# Shaping a nanobody against a Photorhabdus carrier protein

The starting design was a nanobody that rested its CDR loops and part of its framework against a largely helical face of a carrier domain-containing protein from Photorhabdus. Every verdict on binding here came from scoring predicted structures, so neither structures nor outcomes were measured.

Target sequence: MKLFELLQSQITELTDIEPEDITLDTLLDDIHLVSLDFVSIQVALKREMGIQLNFDKFQRNETTTIGDFVNYVRELTK

Starting nanobody: EVQLVESGGGLVQPGGSLTLSCAASGFRFRIDVMAWYRQAPGKKRELVAGVAPDGDTLYMDSVKGRFTISRDNAKNSVYLQMNSLRAEDTAVYYCAARIGRKPDDEYWGQGTLVTVSS

The two are predicted to dock like this:
């Protein structure tokens, strides 16, 4: 499963957001993820892709998108 | 209705150990992810460790090898064993849990203070 598709699936499971509203340009603030949603995403990334994520290093603000998060995760896998 | 109650905090010297406990009650649905967070004075709350219902765990880098998260699904409880404590571990520690169905709610305890000081 590709990274974006895994995130899309997790966000759909964790929120009321429709899959078609989830794109790389979607703002994180618009999907209303809460603290434990990021724990769920981290566990899923570890289980499905072997990626160990350190969310403390990800700086986010009101303009942060899903695309920004995808780039962050890809930098960790280098 | 839903309550998360932490215990086990206190004053401990550097190099010491503490075990934090958190019990969840007042719900009818299974508990999904459980986690410990902490917030030091003047800092943002940060994830310390998390555990999935199947036992998969994750830790922040600075606590790996020193802290162990575990859960007892029969008691609806999560634990944090903290060893080799350092001054920078001083914080209020919060238990959090996802309990319910879609959309899931997250619940938080009131926090328990851990002070690491000589």
């Amino acid at each position: 499963m590709k990274l974006f598709e895994l995130l899309q699936s997790q966000i759909t499971e964790l929120t009321d957001i429709e899959p078609e509203d989830i794109t790389l340009d979607t703002l994180l603030d618009d999907i209303h993820l809460v603290s434990l949603d990021f724990v769920s995403i981290q566990v899923a990334l570890k289980r499905e892709m072997g990626i160990q994520l350190n969310f403390d290093k990800f700086q986010r603000n009101e303009t942060t998108t899903i695309g920004d998060f995808v780039n962050y995760v890809r930098e960790l896998t280098k | 209705e839903v309550q998360l109650v932490e215990s086990g905090g206190g004053l401990v010297q550097p190099g010491g150990s503490l075990t934090l406990s958190c019990a969840a009650s007042g719900f009818r649905f299974r508990i999904d992810v459980m986690a410990w967070y902490r917030q030091a004075p003047g800092k943002k709350r940060e994830l310390v460790a998390g555990v999935a219902p199947d036992g998969d765990t994750l830790y922040m880098d600075s606590v790996k090898g020193r802290f162990t998260i575990s859960r007892d699904n029969a008691k609806n409880s999560v634990y944090l064993q903290m060893n080799s404590l350092r001054a920078e571990d001083t914080a209020v520690y919060y238990c959090a849990a996802r309990i319910g169905r879609k959309p899931d709610d997250e619940y938080w305890g009131q926090g328990t203070l851990v002070t690491v000081s000589s």

Numbering runs sequentially along each chain, not by an antibody scheme. In CDR3, R98 formed a salt bridge with target D37, A96 touched target L36, and E106 hydrogen-bonded to the backbone of target S35 and L36. The binder's V33 and L47 met target V39, while L58 in CDR2 lay against target Q42 and V43.

## 1. D32S, G50A, A52R and R98S

With D32S, G50A, A52R and R98S together, predicted affinity fell sharply. The variant had no reliable pose. Serine at 98 gave up the charge that had paired with target D37, but the other edits, all at lightly contacting positions, may have contributed.

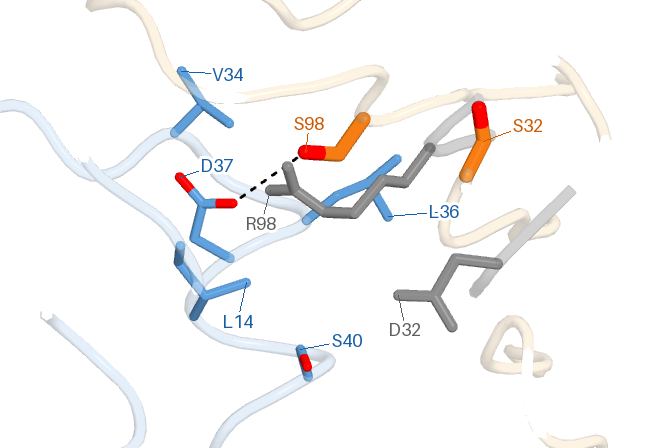
R98S and D32S are shown near target D37 and S40, with old side chains gray, new ones orange and target residues blue. Throughout, dashed lines are the polar contacts of just the one model drawn; the text counts only contacts that most of the models share.

## 2. T57Y, L58T, A96Y and A97Y

The combination of T57Y, L58T, A96Y and A97Y was expected to hurt badly. The model could not place this nanobody with confidence. Two tyrosines may have crowded the space beside target L36, though the leucine against target Q42 and V43 was also gone.

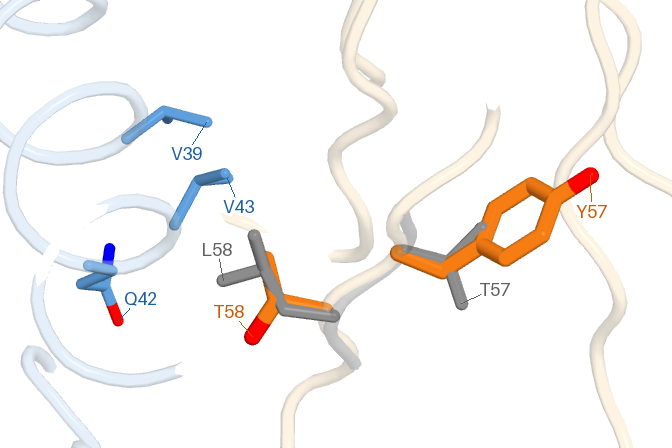
L58T and T57Y are overlaid on the earlier pose, beside target V39, Q42 and V43.

## 3. R98I and E106Y

Pairing R98I with E106Y was predicted to be strongly deleterious. No dependable pose emerged. The edits removed both the partner of target D37 and the carboxylate holding the backbone of target S35 and L36, so their costs could not be separated.

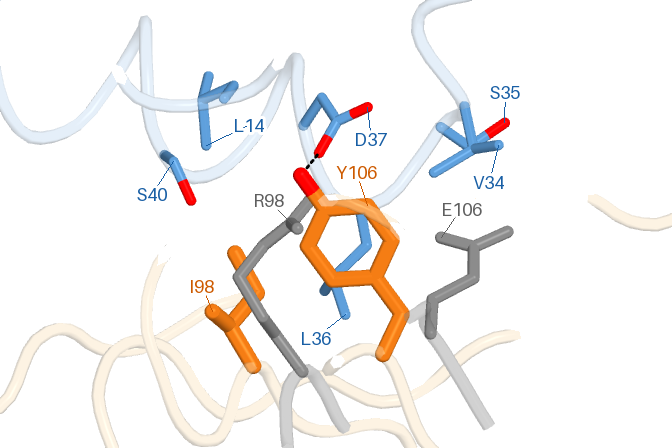
E106Y and R98I appear with target V34, S35, L36 and D37.

## 4. R98Y

R98Y alone made the nanobody less likely to bind, by the model. Again its placement was uncertain. This single edit suggested that an aromatic ring could not stand in for the positive charge facing target D37.

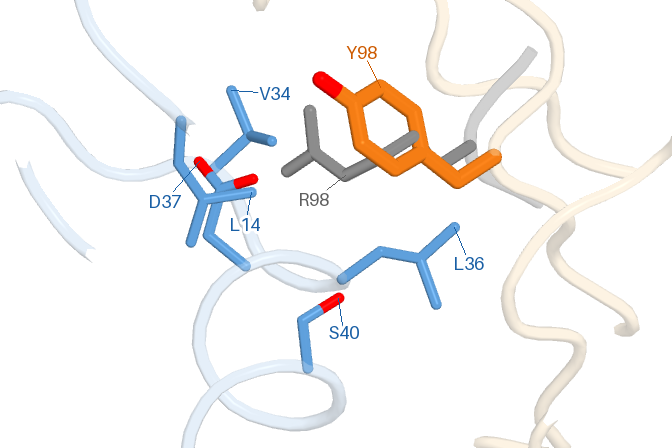
R98Y is drawn beside target L36, D37 and S40.

## 5. R98K

Predicted affinity rose greatly with R98K, and this variant became the working design. Lysine preserved the salt bridge to target D37 and added contact with target V34 and L36. Its slimmer chain may have fitted these hydrophobic neighbors better than arginine's broad guanidinium group. Elsewhere, binder V33 shifted from target S40 to L36, and binder R101 gained a hydrogen bond to the backbone of target T12.

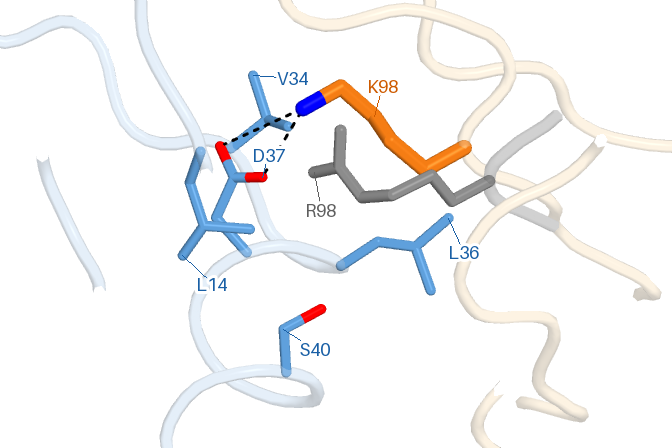
R98K is shown among target V34, L36 and D37.

## 6. A52S

A52S was predicted to be neutral and was not kept. Alanine and serine alike only grazed target V43 from CDR2, so the hydroxyl apparently added little.

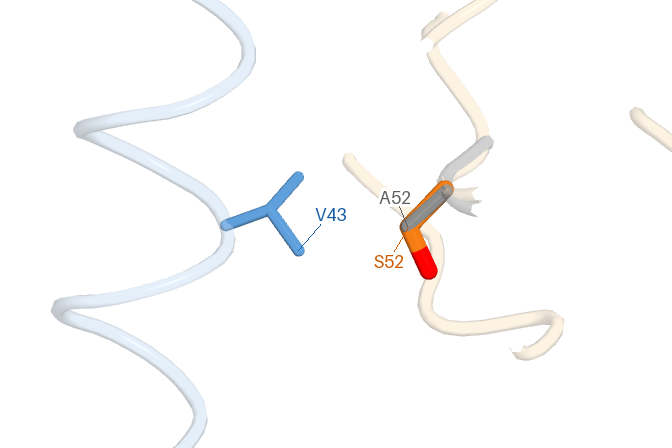
A52S appears next to target V43.

## 7. L58I and K98R

Together, L58I and K98R were expected to reduce affinity. Isoleucine still met target V39, Q42 and V43 but no longer reached Q52, and the hydrogen bonds from binder Y59 and D61 disappeared. Arginine kept the salt bridge and bonded to target S40, but lost target V34. The reversal agreed with the earlier preference for lysine, leaving isoleucine's own effect unresolved.

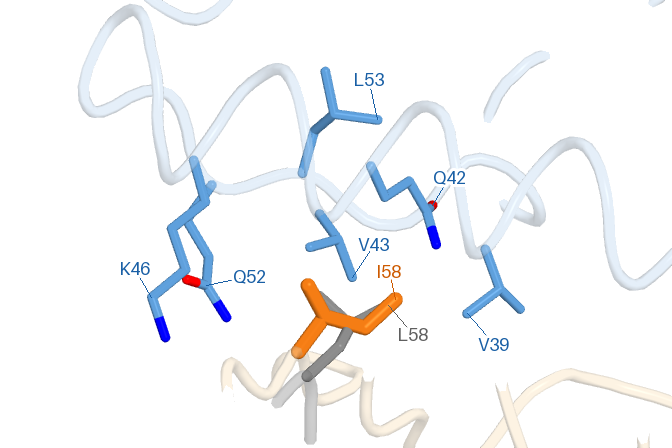
L58I is shown with target V39, Q42, V43 and Q52.

## 8. G50Y, K98A, R101L and E106R

A variant carrying G50Y, K98A, R101L and E106R was far less likely to bind, by the model. It found no convincing pose. Three CDR3 side chains that had made polar contacts were replaced at once, and a large ring took the place of glycine near target V39. Any of these could have mattered.

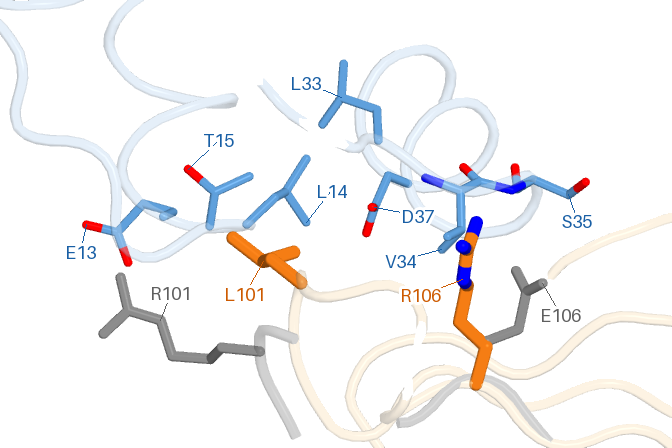
E106R and R101L are overlaid on the earlier pose, near target E13, T15, V34 and S35.

## 9. R101P

R101P was expected to hurt. The CDR3 arginine had hydrogen-bonded to the backbone of target T12, E13 and T15, whereas proline only brushed target L14 and T15. Proline cannot donate hydrogen bonds and also restricts loop shape, and either property might explain the loss.

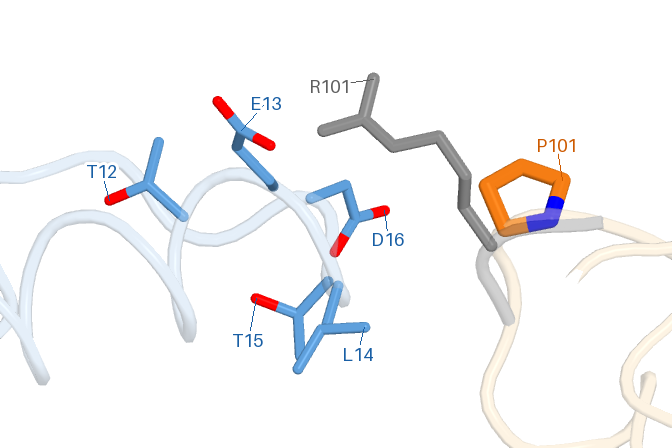
R101P is drawn alongside target T12, E13, L14 and T15.

## 10. D54S and L58Y

D54S with L58Y was predicted to be beneficial, and both joined the working design. Tyrosine gave up contact with target V39 and V43 but lay against Q42, Q52 and L53, hydrogen-bonding to target Q52 and the L53 backbone. A ring tipped with a hydroxyl plausibly suited this partly polar patch. Binder S54 made no lasting contact, though the two edits were not tested apart.

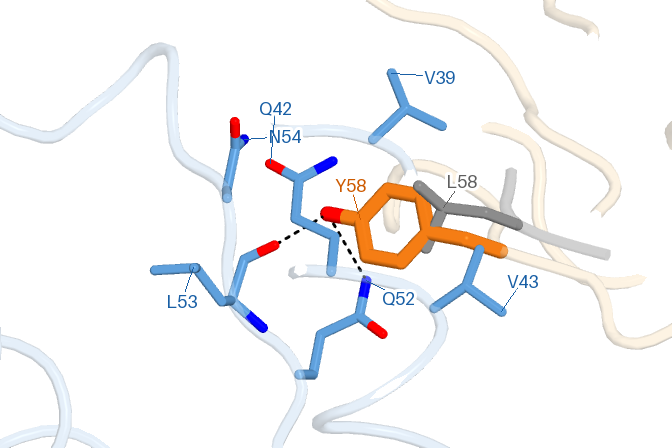
L58Y appears with target Q42, Q52 and L53.

## 11. E106Q

Predicted affinity hardly moved with E106Q, so glutamate stayed. Glutamine still touched target V34 and L36 and bonded to the L36 backbone, although the bond to target S35 was lost. The negative charge itself therefore seemed dispensable.

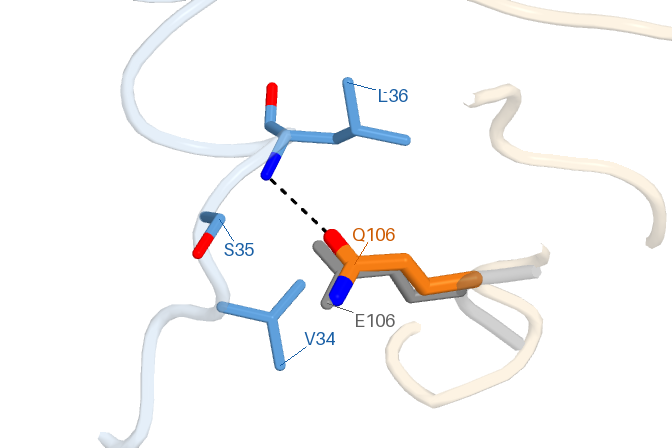
E106Q is shown beside target V34, S35 and L36.

## 12. F29S, A52N, P103S and D104N

The set F29S, A52N, P103S and D104N was expected to enhance affinity, and all four were carried forward. Binder N52 settled against target V43, and binder N104 reached target V34. Binder S103 only skimmed target L14, while position 29 stayed out of steady contact. Meanwhile, binder R101 gained a salt bridge with target E13. The benefit may have come from several small adjustments, with no single edit isolated.

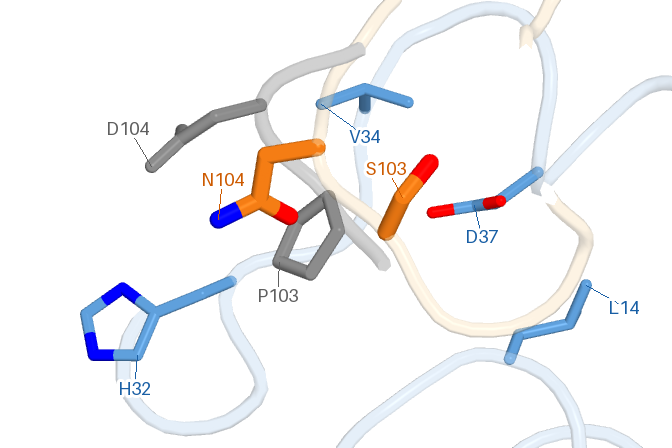
P103S and D104N are drawn near target L14, H32, V34 and D37.

## 13. Y59S and R101V

Y59S plus R101V left predicted affinity about level, and neither was adopted. Position 59 bonded to target Q52 through its backbone, which serine could do equally well. Valine lost the links to target Q10 and E13, but binder T57 and K102 gained hydrogen bonds that may have compensated. Arginine at 101 thus appeared replaceable in this setting.

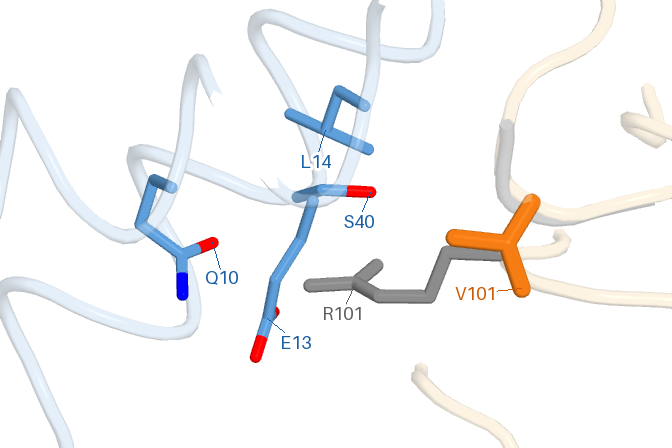
R101V appears with target Q10, E13 and L14.

## 14. K98N

With K98N alone, predicted affinity fell steeply. Asparagine still touched target L36, but the salt bridge to target D37 was gone, as were several packing contacts elsewhere. This was the clearest sign that the position needed a positive charge on a long side chain.

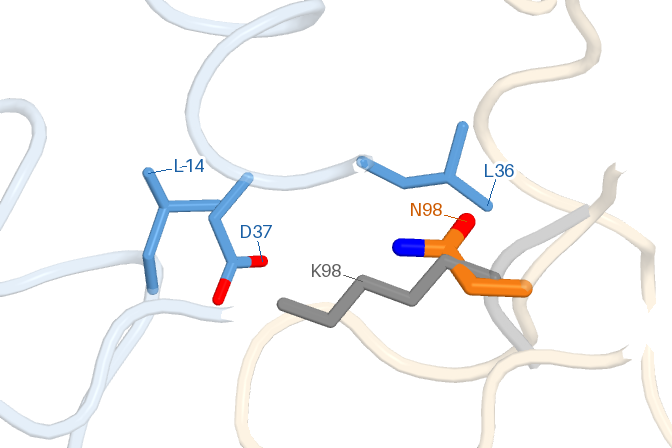
K98N is shown with target L14, L36 and D37.

## 15. D32K, G50A, N52Q and A96V

Combining D32K, G50A, N52Q and A96V was predicted to be highly deleterious. The edited residues' own contacts did not explain it, since binder Q52 still met target V43 and binder V96 still met target L36. However, binder V33 and A35 both lost target V39, hinting that added bulk had disturbed the central fit.

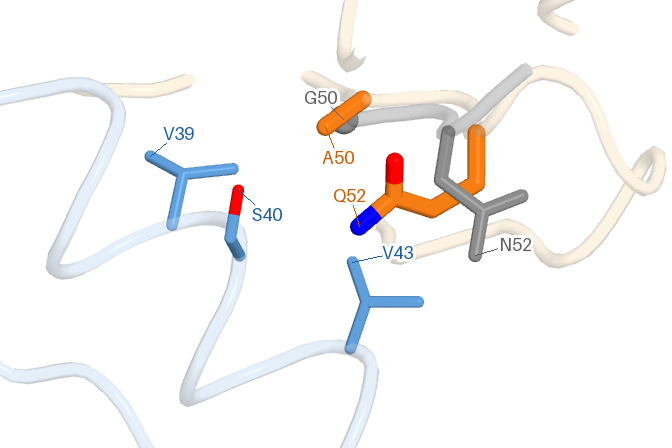
N52Q and G50A are drawn beside target V39, S40 and V43.

## 16. D56Q and Y58L

D56Q and Y58L together were expected to reduce affinity. Glutamine remained against target R47 but could not keep aspartate's salt bridge. Leucine retained only target Q42, losing V43, Q52 and L53. Both losses in CDR2 were plausible causes.

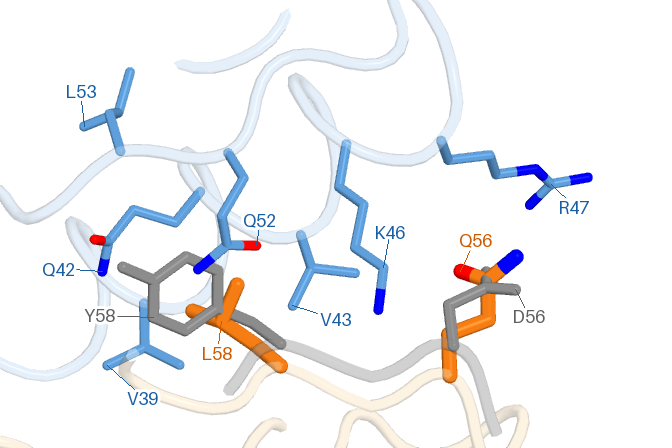
Y58L and D56Q appear with target Q42, R47, Q52 and L53.

## The resulting design

The best design overall was variant 12, which carried F29S, A52N, D54S, L58Y, R98K, P103S and D104N. By the model, it was far more likely to bind than the starting nanobody, and its interface was predicted with confidence.

Final nanobody: EVQLVESGGGLVQPGGSLTLSCAASGFRSRIDVMAWYRQAPGKKRELVAGVNPSGDTYYMDSVKGRFTISRDNAKNSVYLQMNSLRAEDTAVYYCAAKIGRKSNDEYWGQGTLVTVSS

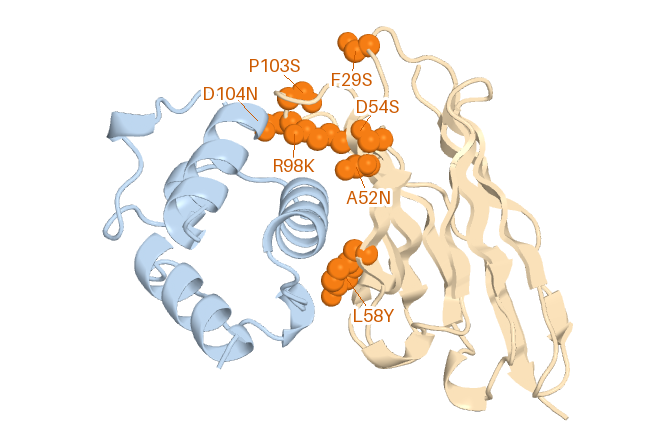
The whole final complex shows the target in pale blue and the binder in pale orange, with side chains that differ from the start as orange spheres.

## What this target wants from a binder

Above all, the predictions favored lysine at binder position 98, pairing with target D37 while lying against target L36. Arginine served less well, and every variant with an uncharged residue there fared worse. Nearby, position 106 accepted glutamate or glutamine to hydrogen-bond with the backbone of target L36.

In CDR2, the favored combination placed tyrosine at 58 against target Q42, Q52 and L53, aspartate at 56 opposite target R47, and asparagine at 52 on target V43, although this evidence came from grouped edits. Positions 59 and 101 looked more tolerant, apart from proline at 101.

Around target L36 and V39, the predictions favored a close hydrophobic fit from binder V33, A35, L47 and A96. Every variant that enlarged binder G50 or A96 did much worse, always alongside other edits, so added bulk there is probably best avoided.